# Editing a minibinder against a Streptomyces thioesterase family protein

The target was a thioesterase family protein from Streptomyces.

Target sequence: MTEPLPLLRQQVRPEWIDYNGHMSEAFYVLVFGYATDAMMIETGLHAGYRESTGCSLYTVEAHVRYLNDVPEGAHLAVRTRLLGADAKKARFTHEMYVVEDAEAAPAPDAAPVATTELLALHVDQNAGRSAPFPDEIRARLTGLVEDAPAWAGRSIAAVGG

Starting binder: SEEEDMKAINFVKKELEDLGFEVLMAQAAEEGTALALARDKDTGDRYVVLYNSDFGRLTIVKM

The two are predicted to dock like this:
């Protein structure tokens, strides 16, 4: 059994709150970015990797759904799922949940307050072009792949499943 | 650091301008991330853009 990706945990900061008392859309994307960073660390695509290889991930497609408001001071947990990886690309999702405190996990049937589905390309930033993942990183990514969540499966299945 | 934050902000501004975006706002975010709001000069569409300077990750999300 592969080790699961850990939840990204974040408390909503006061400066993220708009006039309505809720987190604005840009900061949902920011928190999703933190979750992507955590996945990159867990799969070896960390700062040392970028420094030694000049490679990283660029988003080529992203779909975000904002399903519910997030109030000031909320505790967030973000679940990340790898949906697939090939020689140069990775597909993954994030689901954002409001949880009771910094240590709580979402209930098994909890509804996310936002979701995102991303397709990212492995890019050699020095060459300005895509590059294949090293074998060990690709193996780590593919070892983490799991079934798509119900909300994502149709779009992903249509592209190539 | 403040120096790394400004480097990340300047990088994302330059990259977006080179790609044909008008940068509406850019600021440092936690953990070395630059956050920008951008408008595609051709379509007028707006985007949230994230750049993590430590990893070199660039994320562009249409609003």

Every structure described here, and every gain, loss or tie in binding, was computed rather than measured.

## T59Y

The computed result for T59Y was far weaker binding. The binder's T59, on strand 4, had hydrogen-bonded to the target's own T59. With tyrosine there, the binder could not be placed reliably on the target, leaving no new contacts to inspect. The ring may simply have been too large for the space.

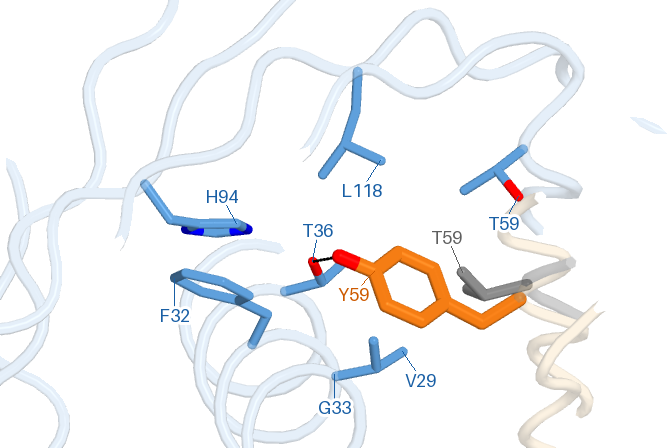
T59Y near target G33, T36, T59 and L118, with the old side chain in gray, the new one in orange and target residues in blue. Here and below, any dashes link polar atoms that lie close in one sampled model; the text counts only contacts that most of the models share.

## A29F

In the modelled complex, A29F bound less favorably than the starting design. Alanine on strand 1 had touched target L30, and phenylalanine reached target F27 as well. However, binder L35 lost its contact with F27, and binder Y51 lost its hydrogen bond to target R50. The ring seems to have competed for a surface that was already covered.

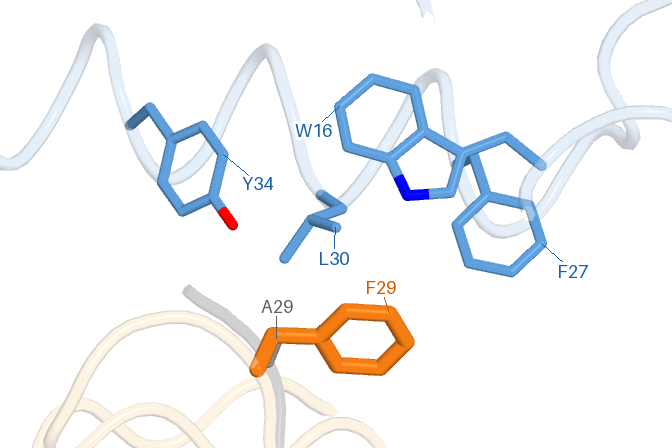
A29F with target W16, F27, L30 and Y34.

## V48T

If tested, V48T would be expected to come out about level with the starting design. Threonine, similar in shape to valine, rested against the same target residues from strand 3, A26 and V29. Elsewhere, hydrogen bonds formed from binder E30 to target Y34 and from the backbone of binder I60 to target T59, while the one between the two T59 residues disappeared. The edit was not kept.

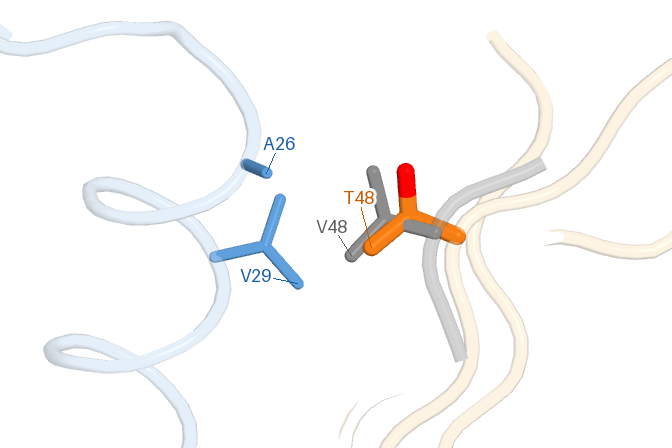
V48T beside target A26 and V29.

## R57F

Given R57F, the model expected diminished binding. Arginine on strand 4 had lain against target G33, T36 and M40, with a salt bridge to D37, a hydrogen bond to the G33 backbone and a backbone hydrogen bond to S56. Phenylalanine touched target T36, M40 and L57 but made none of those polar links. Backbone bonds from binder G56 to target S56 and binder L58 to target L57 also went, suggesting that the ring disturbed the pairing of binder and target strands.

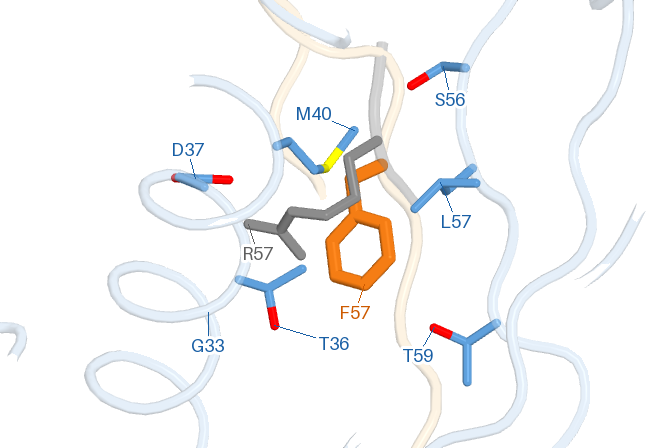
R57F among target G33, T36, D37, M40, S56 and L57.

## F55L

The next edit was F55L, and the predicted outcome was a large improvement. In the loop before strand 4, phenylalanine had contacted target D37, I41, H46 and A47 while making a backbone hydrogen bond to S56. Leucine preserved all of that and added target M40. Its smaller, branched side chain probably fitted this partly hydrophobic pocket better than a flat ring. F55L was carried forward.

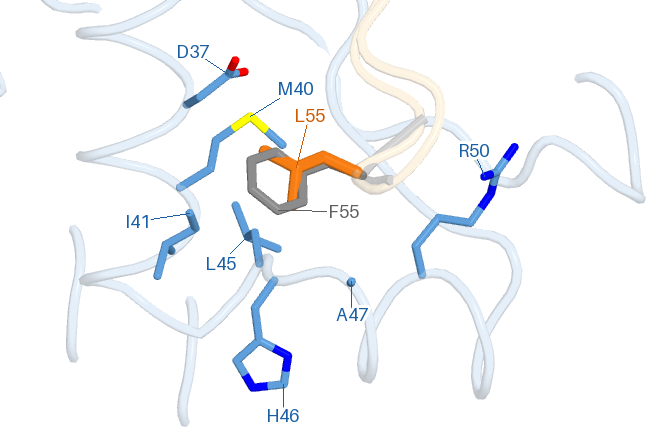
F55L with target D37, M40, I41, H46 and A47.

## G56D

For G56D, computed binding was far weaker than for the F55L design. Glycine at the start of strand 4 had made backbone hydrogen bonds to target S56 and Q125. The aspartate variant gave no trustworthy bound arrangement, so the cause is uncertain. The position may need glycine's backbone freedom, or may have no room for a charged side chain.

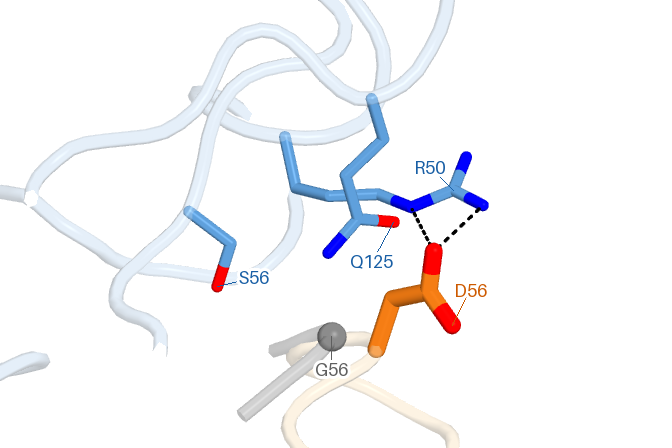
G56D near target R50, S56 and Q125.

## R57S

Modelled with the target, the R57S variant bound more favorably than the best design so far. Serine gave up arginine's contacts with target G33 and T36 and replaced the salt bridge to D37 with a hydrogen bond. It still touched M40 and, unlike phenylalanine, retained the backbone bond to S56.

Packing shifted nearby. Binder L35 gained target L30 as binder A29 lost it, and binder L50 exchanged target V29 for G33 and Y34. The hydrogen bond between the two T59 residues was also lost. A small polar residue may have let the sheet settle against the target helix while still satisfying D37. R57S was kept alongside F55L.

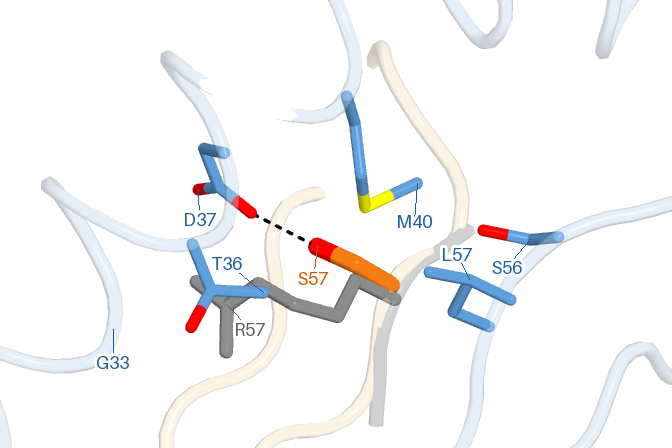
R57S among target G33, T36, D37, M40 and S56.

## Q27M

Q27M was predicted to come out behind the F55L/R57S design. Neither glutamine nor methionine at this strand 1 position made lasting contact with the target, so the contacts did not explain the decline.

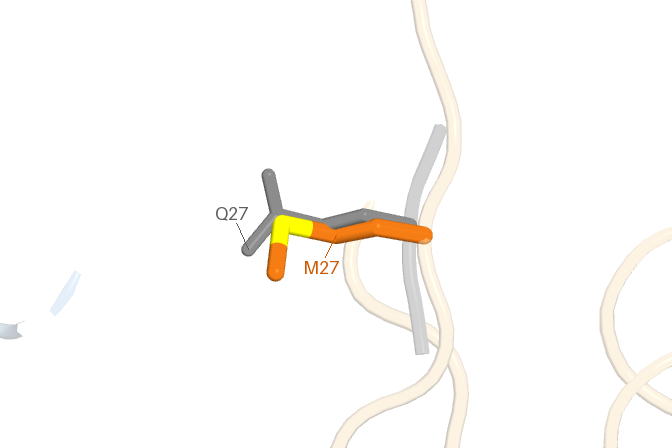
Q27M, with no target residue close enough to be drawn.

## T59M

With T59M, the model expected binding to diminish. In the best design so far, the threonine sat against target G33. Methionine extended to target F32, T59 and L118 too, but binder L58 lost a backbone hydrogen bond to target T59, and binder L50 lost target Y34. Together with the tyrosine trial, this suggested that bulk here disrupts the fit of the surrounding strands.

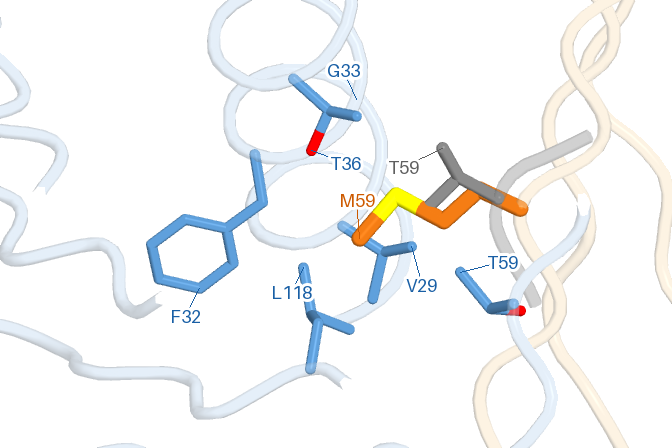
T59M with target F32, G33, T59 and L118.

## A29P

The binder next received A29P, and predicted binding was essentially unchanged. By now alanine only grazed target L30 and Y34. Proline made fuller contact with L30, while neighboring binder E30 lost its packing against Y34. The two effects may have cancelled, and alanine stayed.

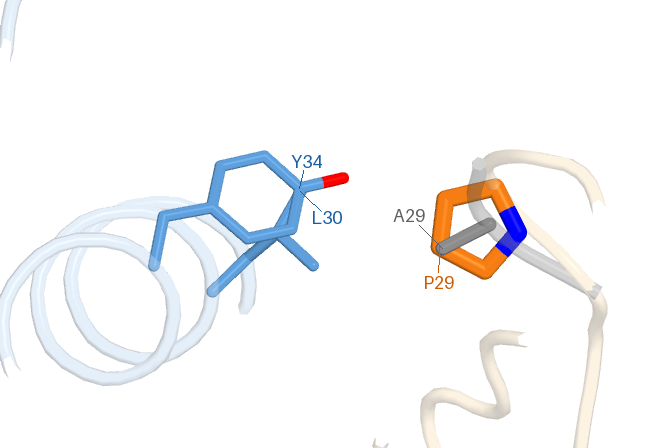
A29P beside target L30 and Y34.

## N52Y

The computation for N52Y gave far weaker binding. Asparagine on strand 3 had both touched target D37 and hydrogen-bonded to it, whereas tyrosine only touched it. Binder L35 also lost target L30, although binder E30 gained a salt bridge to target R13. The short amide probably placed a hydrogen bond donor where the longer tyrosine could not.

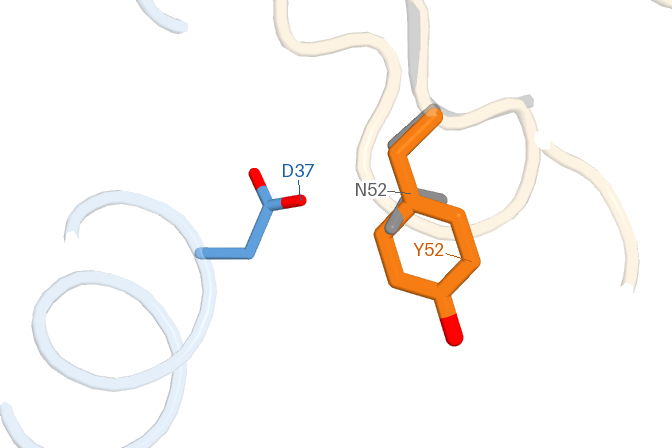
N52Y next to target D37.

## L19I

In the predicted complex, L19I bound less favorably than the best design so far. Leucine on helix 1 had leaned against target Y58. Isoleucine made no consistent target contact, and binder E15 stopped packing against Y58 as well. The two side chains are isomers, so the loss likely came from shape, with isoleucine branching closer to the backbone.

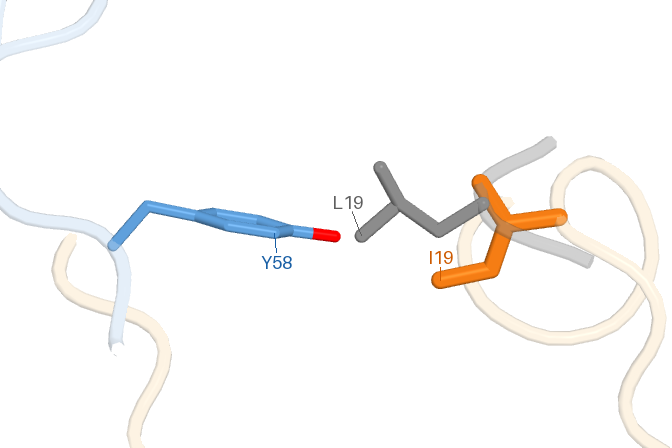
L19I near target Y58.

## E15Q

Put to the test, E15Q would be expected to trail the best design so far. Glutamate, also on helix 1, had hydrogen-bonded to target Y58 and packed against it. Glutamine held the hydrogen bond but lost the packing. A neutral amide is also generally a weaker acceptor than a carboxylate, which may have contributed.

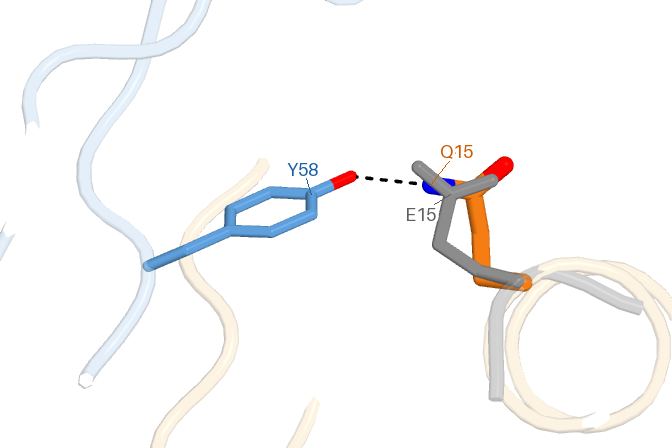
E15Q beside target Y58.

## N52R

Given N52R, the model expected greatly diminished binding. Arginine replaced asparagine's hydrogen bond to target D37 with a salt bridge, and binder E30 again paired with target R13. But binder E30 and L50 both lost target Y34, and binder L35 lost target L30. As with tyrosine, a large residue here appeared to shift the sheet away from these hydrophobic side chains, and complementary charge did not compensate.

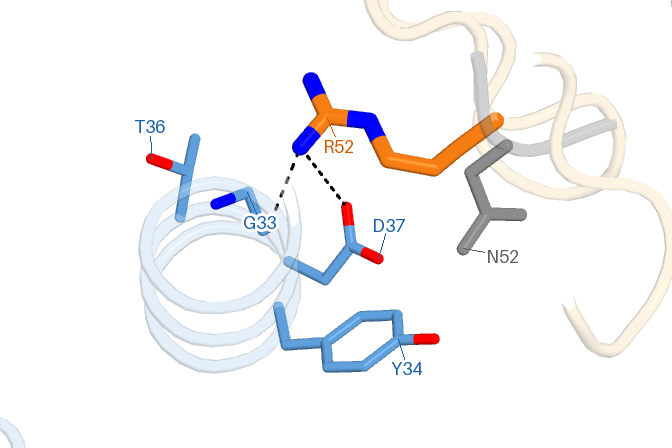
N52R with target G33, Y34, T36 and D37.

## L55R

Another trial introduced L55R, and the predicted outcome was a decline. Arginine retained most of leucine's contacts and added a salt bridge to target D37, but no longer touched A47. Farther away, binder E15 lost target Y58 entirely and binder L35 lost target L30, despite gains at binder A29, E30 and L50. A long, charged side chain seemed less suited to the pocket than compact leucine.

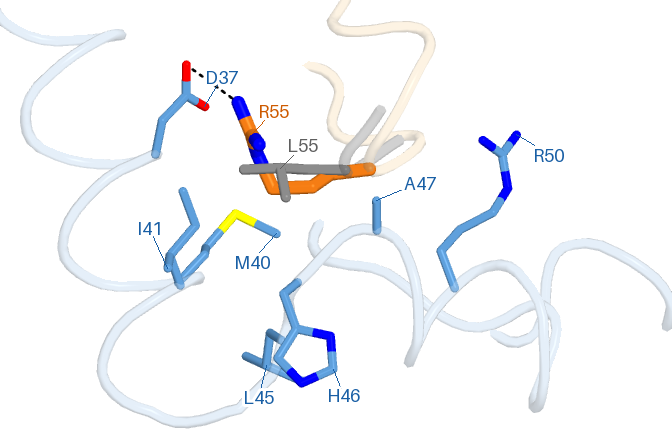
L55R among target D37, M40, I41, H46 and A47.

## D54M

Computed binding for D54M was about the same as for the best design so far. Both aspartate and methionine merely brushed target A47 and R50 from the loop, which probably explains why such different chemistry mattered so little. The edit was not kept.

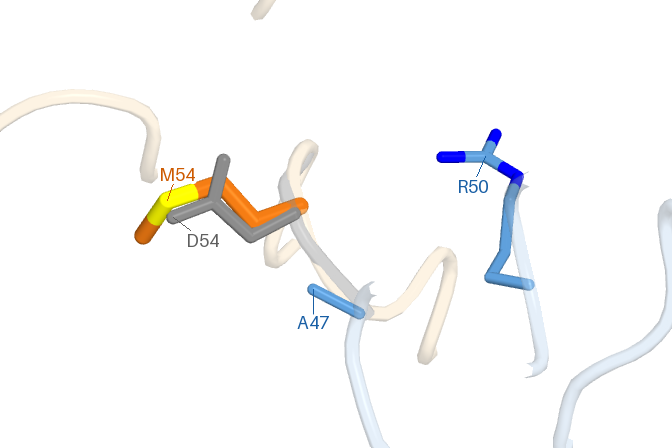
D54M near target A47 and R50.

## The final design

The best design overall was F55L/R57S, predicted to bind far better than the starting binder, with a confidently modelled interface.

Final sequence: SEEEDMKAINFVKKELEDLGFEVLMAQAAEEGTALALARDKDTGDRYVVLYNSDLGSLTIVKM

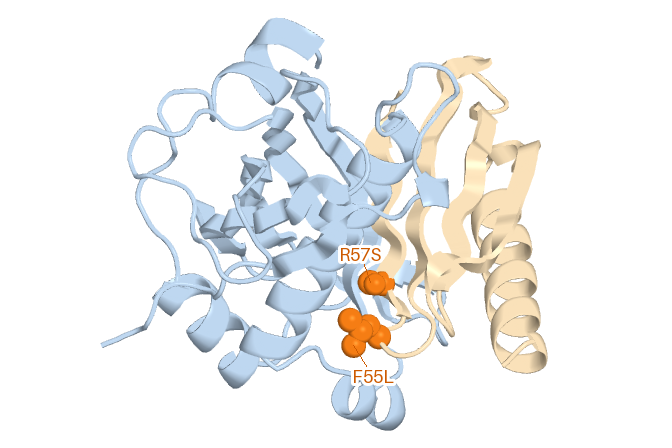
The whole final complex, with the target in pale blue, the binder in pale orange and the F55L/R57S side chains as orange spheres.

## What this target wants from a binder

The predictions favored a binder whose strand 4 paired with the target's S56 to T59 stretch through backbone hydrogen bonds. That strand did best with glycine at 56, a small polar residue at 57 and compact threonine at 59. Just before it, leucine at 55 suited the pocket formed by target M40, I41, H46 and A47. Target D37 was best served by short, neutral hydrogen bond donors, binder N52 and S57.

Around this core, hydrophobic binder residues L35, V48, L50 and V61 covered the target helix from A26 to Y34, with threonine tolerated at 48. Binder Y51 and S53 hydrogen-bonded to target R50. At target Y58, binder E15 and L19 were preferred even over their close chemical relatives.

The predictions argued against aromatic rings at binder positions 29, 52, 55, 57 and 59, methionine at 27 or 59, and aspartate at 56. They also discouraged pairing target D37 with arginine: at 52, 55 and 57 alike it formed the salt bridge, yet a smaller, uncharged residue was predicted to bind better.